# Antibody substitutions against a Borrelia IIB protein

The target is the diacetylchitobiose-specific IIB component of a Borrelia phosphotransferase system. Its site combines two helical stretches, nearby loops and the start of the first strand.

Target sequence: MKILLVCESGMSTSILEQRMKKYVEVNDIDVKIKSIASAKFQNIIDNSDFDIVLLAPQVRFLKTRLEEIIKPKNTPIELINTIDYGTVNGENVTKFAINVISKSEFKGGSQ

Starting antibody Fv: VH: EVQLVQSGAEVKKPGSSVKVSCKASGGIFSTNVISWVRQAPGQGLEWMGGIFLMFDIINYAQKFQGRVTITADESTSTAYMELSSLRSEDTAVYYCARGLNTYIKRDDEDHSWGQGTLVTVSS VL: NFMLTQPHSVSESPGKTVTISCTRSSGSISSRSAYWYQQRPGSAPTTVIYRGTKRLSGVPDRFSGSIDSSSNSASLTISGLKTEDEADYYCQSVDTKTFYVVFGGGTKLTVL

Predicted starting complex, target first:
Amino acid sequence: MKILLVCESGMSTSILEQRMKKYVEVNDIDVKIKSIASAKFQNIIDNSDFDIVLLAPQVRFLKTRLEEIIKPKNTPIELINTIDYGTVNGENVTKFAINVISKSEFKGGSQ
Amino acid sequence: EVQLVQSGAEVKKPGSSVKVSCKASGGIFSTNVISWVRQAPGQGLEWMGGIFLMFDIINYAQKFQGRVTITADESTSTAYMELSSLRSEDTAVYYCARGLNTYIKRDDEDHSWGQGTLVTVSS
Amino acid sequence: NFMLTQPHSVSESPGKTVTISCTRSSGSISSRSAYWYQQRPGSAPTTVIYRGTKRLSGVPDRFSGSIDSSSNSASLTISGLKTEDEADYYCQSVDTKTFYVVFGGGTKLTVL
Repeated sequence: MKILLVCESGMSTSILEQRMKKYVEVNDIDVKIKSIASAKFQNIIDNSDFDIVLLAPQVRFLKTRLEEIIKPKNTPIELINTIDYGTVNGENVTKFAINVISKSEFKGGSQ
Repeated sequence: EVQLVQSGAEVKKPGSSVKVSCKASGGIFSTNVISWVRQAPGQGLEWMGGIFLMFDIINYAQKFQGRVTITADESTSTAYMELSSLRSEDTAVYYCARGLNTYIKRDDEDHSWGQGTLVTVSS
Repeated sequence: NFMLTQPHSVSESPGKTVTISCTRSSGSISSRSAYWYQQRPGSAPTTVIYRGTKRLSGVPDRFSGSIDSSSNSASLTISGLKTEDEADYYCQSVDTKTFYVVFGGGTKLTVL
């Protein structure tokens, strides 16, 4: 299971990524987390598959554009909760991502 | 090692509901998926759904969506499966199980099945 | 969703080797998504193989699991067959994203 974090090039999700990696390591959860700047989005999705894309609040205006780019892969794109992002809550962001991934088959796949 | 102990056999009338319990002993209850699987007489294994408390994940097989409710009580380490609007074809042995899938990557021995609960639905 | 196809029955003599196949209809079968269960008559299932190739503690080393990506299948191989190996064998696969579970139809192993 792979989570992609997207931020603007002047912003960093490195602390949030570190907190998420710590949470999955402590609990032995089989999840990988990667962060990129939004400018790298096309390149990264052409070369890797992800189970969810999470947007930092600062790049929420890109949601529709990025959904169009990744549409052939049917990968969910969601905004990170502003409180969880601001408090750098790696546990809550990770739990949110896993919850969305677990439900994605009921929205875009067979039921 | 984890042991799963289920509630006893039940006889039910069509249109009623049944609630089967599954008490886990050993291990950490919230970090494991508890799955529910049934087996009609002479038939194969059929997954009904599962619960993973750590992530607030409850998933149901499409066939049972709307009729099955899976819950858990962490304080008693007990999972529950309730099946409503019972029909004669719901006559089966109902199992709870751990380790049928995992978001956890540790190599572990948490692969256990309950003893089974026979539910008979007859007039 | 996907389906898992197993042979309905297999038979072989004591001391011989049998292989039970399990083919997944869609989506990739992987070592993390393949499991094998043994069920003797009147008993609950027991786990034999988890994560495609790993034996559960207490399972004899004559039981082995394998994955063939090219045919999108898992296999259970039992060498040195014993009469006590007579049982139903179920393969199982999982969607590792949603933990949605599918069982194969089961294979009755007869040891003659």

H: and L: mark the antibody's heavy and light chains, each numbered sequentially; target residues have no prefix. All structures and shifts in binding come from computation, not experiment. Each step modifies the incumbent, the best design so far, and its substitutions carry forward only if the variant becomes the new incumbent.

## CDR-L3

Step 1. The starting design has no reliable pose, so the contacts of L:D95 are unknown. What does L:D95G do?

Result: Predicted affinity rises, and the variant becomes the incumbent. The glycine only grazes E105, so the benefit may come from removing a negative charge near that glutamate.

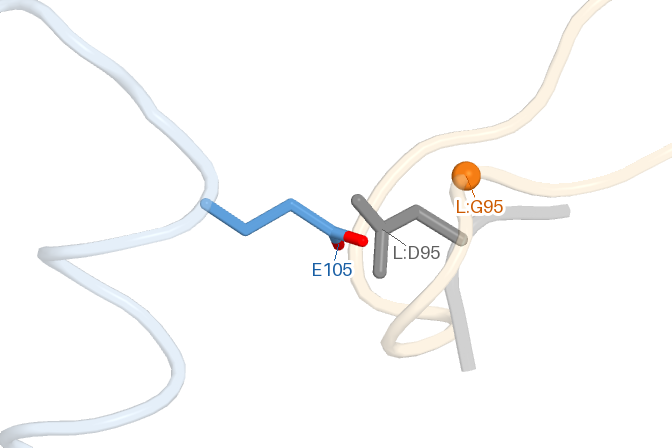
L:D95G is shown beside E105, with the old side chain gray, the new one orange and target residues blue. Each close-up shows one of several predicted models, with close polar atoms joined by dashes; a bond that most other predictions lack is treated as absent in the text.

Step 2. L:G95 makes only glancing contact with E105. How does L:G95K compare?

Result: Predicted affinity is about level. The lysine hydrogen-bonds to the backbones of E105 and G109, and CDR-H2 gains bonds to N99, but L:T96 and L:K97 lose theirs to E105. These changes may cancel out.

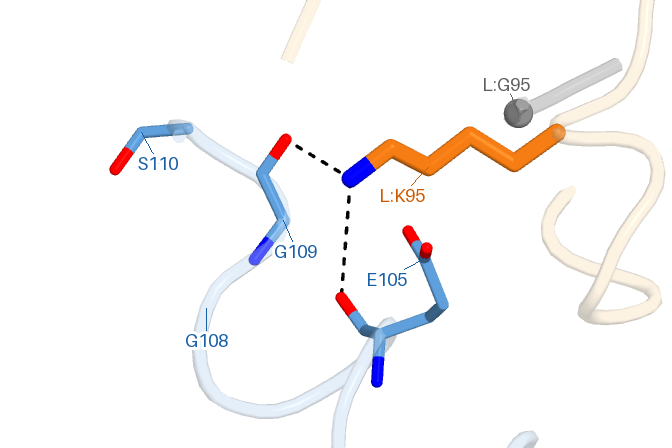
L:G95K is shown with E105, G108, G109 and S110.

## CDR-H2 and its surroundings

Step 3. H:M54 rests against N27 and I29. What follows from H:M54N?

Result: The predicted effect is neutral. The asparagine's backbone bonds to K95, while L:T98 loses a bond to E105. The methionine's packing appears replaceable.

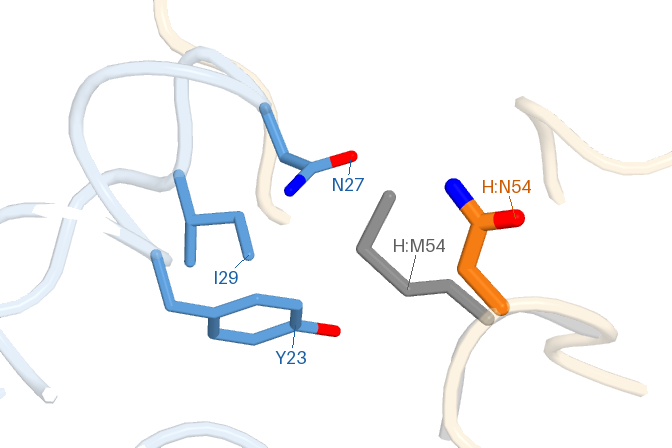
H:M54N is shown with Y23, N27 and I29.

Step 4. What if the same methionine, against N27 and I29, undergoes H:M54W?

Result: The variant is predicted to bind worse, and it cannot be placed reliably. Since asparagine is tolerated, tryptophan may simply be too bulky.

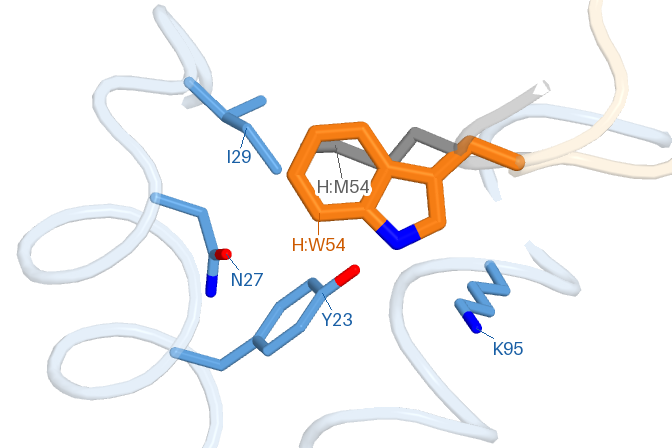
H:M54W is shown with Y23, N27, I29 and K95.

Step 5. H:F55 lies against I29 and I98, and L:Y100 against E105 and F106. How do H:F55W and L:Y100V fare together?

Result: Predicted affinity falls, and no dependable pose emerges. Crowding by tryptophan or loss of the tyrosine ring could each be responsible.

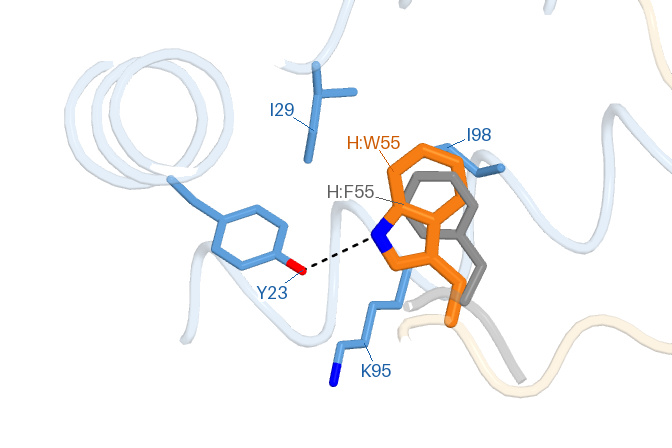
H:F55W is shown with Y23, I29, K95 and I98.

## CDR-H3 and CDR-H1

Step 6. H:L100, in CDR-H3, has no lasting contact with the target. What is the effect of H:L100W?

Result: Predicted affinity rises sharply, making this the incumbent. The tryptophan has no lasting contact either, but H:F55 now meets K95, and the backbones of H:F55 and H:D56 bond to N99. H:M54, H:I57 and H:N59 lose some packing. The larger residue may act indirectly, by repositioning the binding loops.

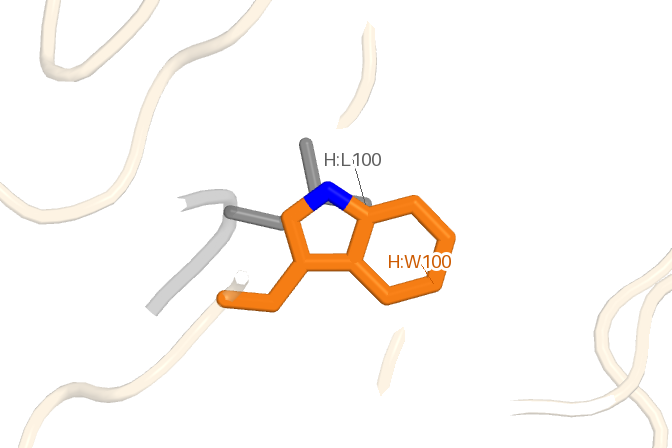
H:L100W is shown with no target residue near enough to draw.

Step 7. In CDR-H1, neither H:I28 nor H:V33 consistently touches the target. What do H:I28S and H:V33P do?

Result: The pair is predicted to strengthen binding and joins the incumbent. Both positions stay out of steady contact, while H:N59 regains its packing against F106. A change in loop shape is plausible, though neither substitution can be credited alone.

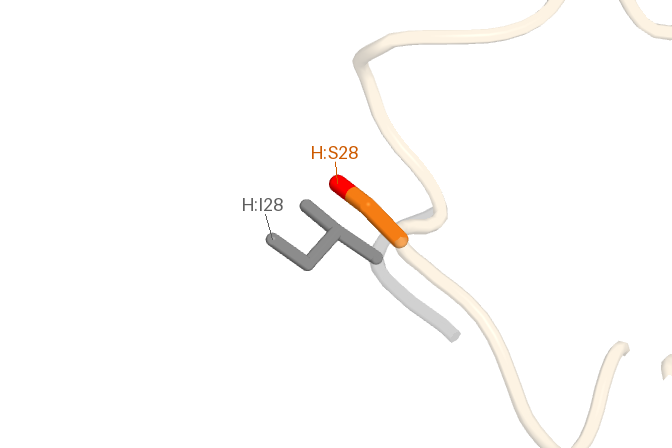
H:I28S is shown with no target residue within drawing range.

## Loops facing the helices and D28–D30

Step 8. H:F55 contacts I29, K95 and I98, and its backbone bonds to N99. The backbone of H:R106 bonds to D28. What happens with H:F55M plus H:R106N?

Result: The predicted effect is strongly negative. The asparagine adds a bond to D28, but the methionine keeps only I29 and I98, and contacts with N27, S102 and F106 disappear elsewhere. Losing the ring, the positive charge or both may be the cause.

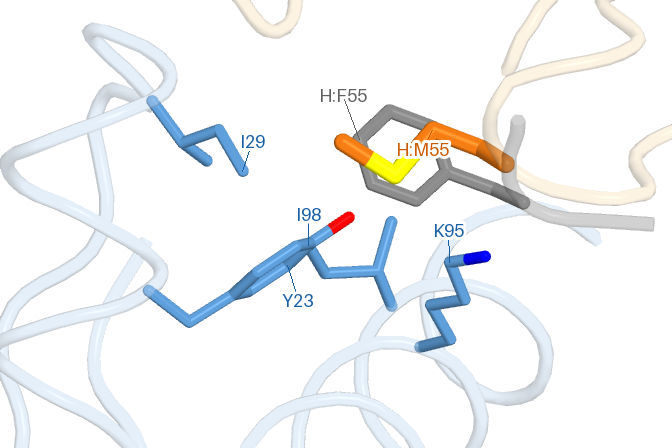
H:F55M is shown with Y23, I29, K95 and I98.

Step 9. H:Y103 nestles against M1, I98 and S102 and shares a backbone hydrogen bond with D30. L:T98 touches S102 and E105. How does H:Y103N with L:T98V compare?

Result: This variant is predicted to bind far worse. The valine keeps both contacts, whereas the asparagine merely brushes M1, and H:I104 leaves D28. This points toward the lost tyrosine, although the pairing prevents a firm assignment.

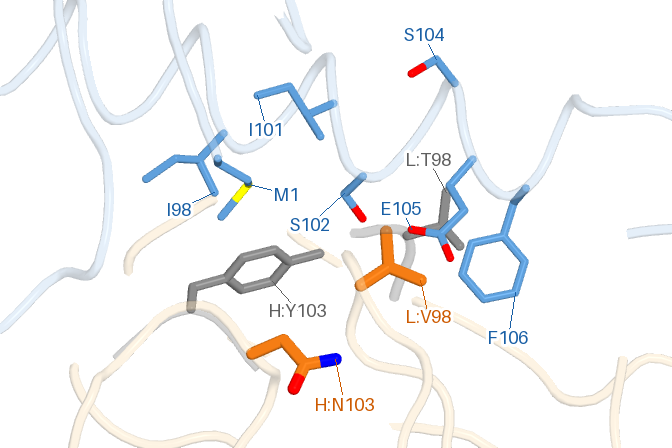
L:T98V and H:Y103N are shown with target residues including M1, I98, S102 and E105.

Step 10. H:K105 lies along D28 and D30, bonding backbone to backbone with D28. What does H:K105E do?

Result: It is predicted to weaken binding. The backbone bond survives, but the glutamate sits near D30 and probably repels it. H:R106 trades its backbone bond to D28 for a salt bridge, and CDR-L3 gains contact with M1 while slipping from S102.

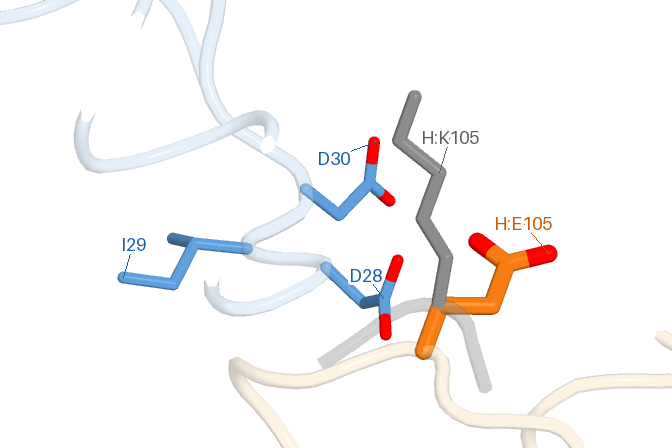
H:K105E is shown with D28, I29 and D30.

Step 11. How does H:K105L fare in place of that lysine beside D28 and D30?

Result: Predicted affinity falls. Leucine preserves the packing and backbone bond, and L:T98 even gains contact with F106. The missing positive charge beside two aspartates is the likely cost.

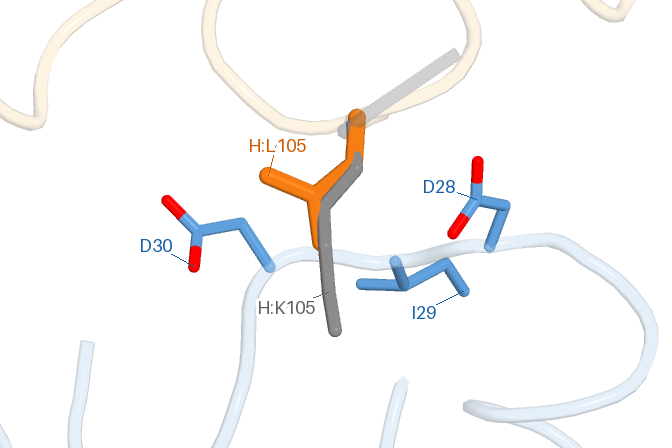
H:K105L is shown with D28, I29 and D30.

## Across the light- and heavy-chain loops

Step 12. L:F99 engages the target only through a bond between its backbone and that of S102. What comes of L:F99K?

Result: The predicted effect is negative. The lysine makes no stable contact, and H:N59 and L:T98 also let go of S102. The phenylalanine may hold CDR-L3 in a shape that fits this helix.

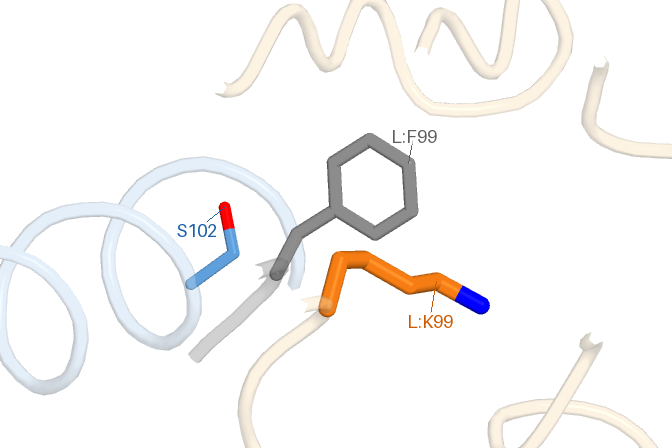
L:F99K is shown with S102.

Step 13. H:F55 meets I29, K95, I98 and N99, while H:I104 leans on D28. What about H:F55E together with H:I104V?

Result: Predicted affinity falls steeply, and the pose becomes uncertain. Placing a charge against two isoleucines is probably costly, but the valine's share is unknown.

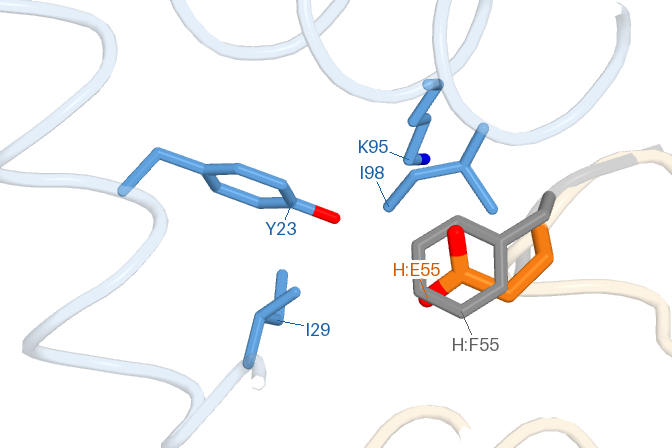
H:F55E, overlaid on the earlier design's pose, is shown with Y23, I29, K95 and I98.

Step 14. L:R32, in CDR-L1, forms a salt bridge with D30. What does L:R32N change?

Result: The variant is predicted to bind about as well, so the incumbent stays. The bridge vanishes with nothing in its place, suggesting that it contributes little overall.

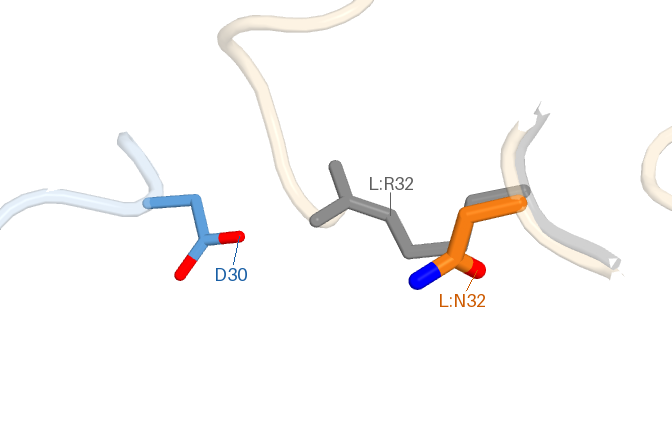
L:R32N is shown with D30.

Step 15. H:K105 rests on D28 and D30 and pairs with the D28 backbone. How does H:K105Y compare?

Result: It is predicted to bind worse. Tyrosine keeps the backbone bond but loses the packing. H:R106 switches to a salt bridge with D28, while H:N59 and L:F99 lose their bonds to S102. As with glutamate and leucine, removing the positive charge may explain the decline.

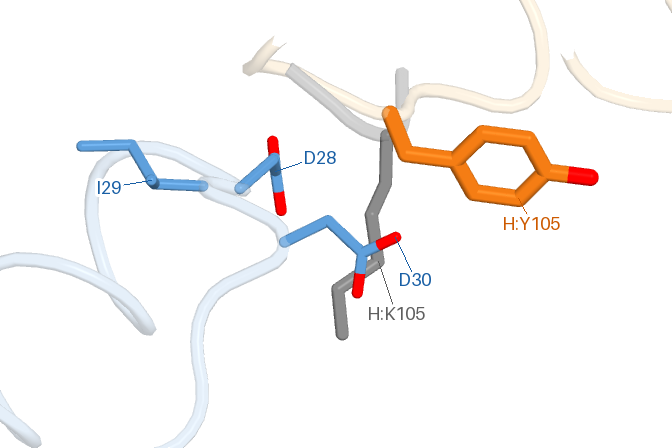
H:K105Y is shown with D28, I29 and D30.

Step 16. H:F55 sits among I29, K95 and I98, with a backbone bond to N99. What does adding a hydroxyl through H:F55Y do?

Result: The substitution is predicted to weaken binding. Tyrosine retains all these partners but I29. H:R106 gains a salt bridge with D28, but packing on N27, D28 and F106 is lost elsewhere. The hydroxyl may fit poorly in this largely nonpolar patch.

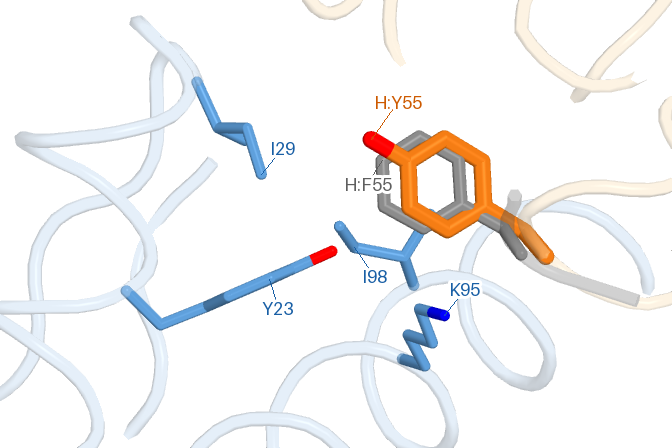
H:F55Y is shown with Y23, I29, K95 and I98.

Step 17. H:Y103 spans M1, I98 and S102 and pairs with the D30 backbone. What is the effect of H:Y103L?

Result: Predicted affinity falls. Leucine keeps M1 and the backbone bond but misses I98 and S102, and H:I104 parts from D28. The tyrosine's longer reach probably matters.

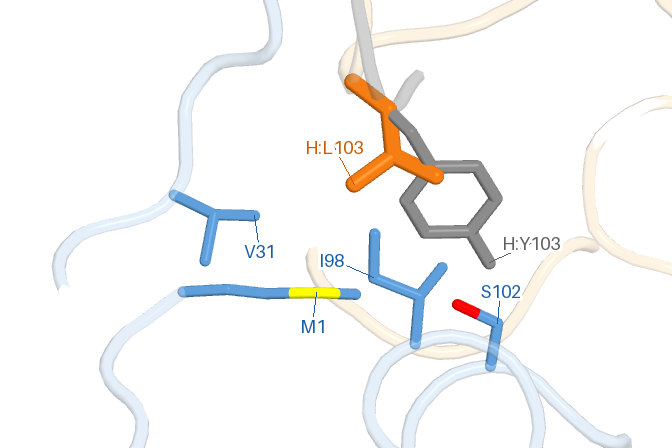
H:Y103L is shown with M1, V31, I98 and S102.

## The whole interface

The best design is the incumbent from step 7, carrying L:D95G, H:L100W, H:I28S and H:V33P. It is predicted to bind far better than the start, with a confidently modelled interface.

Final sequence: VH: EVQLVQSGAEVKKPGSSVKVSCKASGGSFSTNPISWVRQAPGQGLEWMGGIFLMFDIINYAQKFQGRVTITADESTSTAYMELSSLRSEDTAVYYCARGWNTYIKRDDEDHSWGQGTLVTVSS VL: NFMLTQPHSVSESPGKTVTISCTRSSGSISSRSAYWYQQRPGSAPTTVIYRGTKRLSGVPDRFSGSIDSSSNSASLTISGLKTEDEADYYCQSVGTKTFYVVFGGGTKLTVL

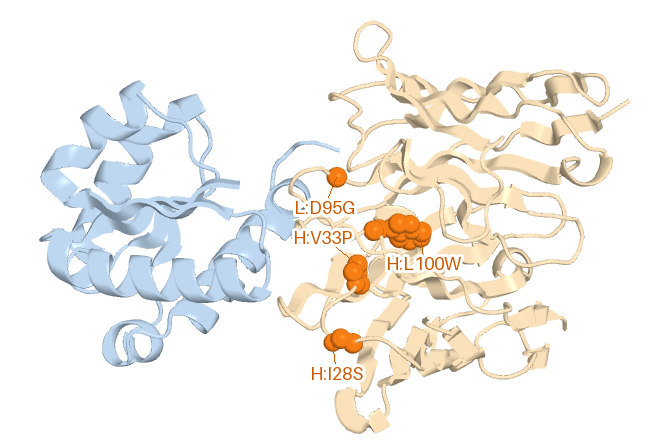
The final complex is shown with the target pale blue, the antibody pale orange and side chains that differ from the start as orange spheres.

The predictions favor two aromatic anchors: H:F55 against I29, K95 and I98, and H:Y103 across M1, I98 and S102. They also favor the positive charge of H:K105 beside D28 and D30, where CDR-H3 pairs with the target backbone. L:F99 appears to support the bonding to S102, whereas the L:R32 salt bridge seems dispensable. Away from direct contact, they favor H:W100 and the combination of H:S28 and H:P33.

Glycine and lysine both do better in the predictions than L:D95 near E105. The changes to avoid are an acidic residue beside the target's acidic groups, tryptophan in place of H:M54, and replacement of either aromatic anchor, even by one as similar as tyrosine for H:F55.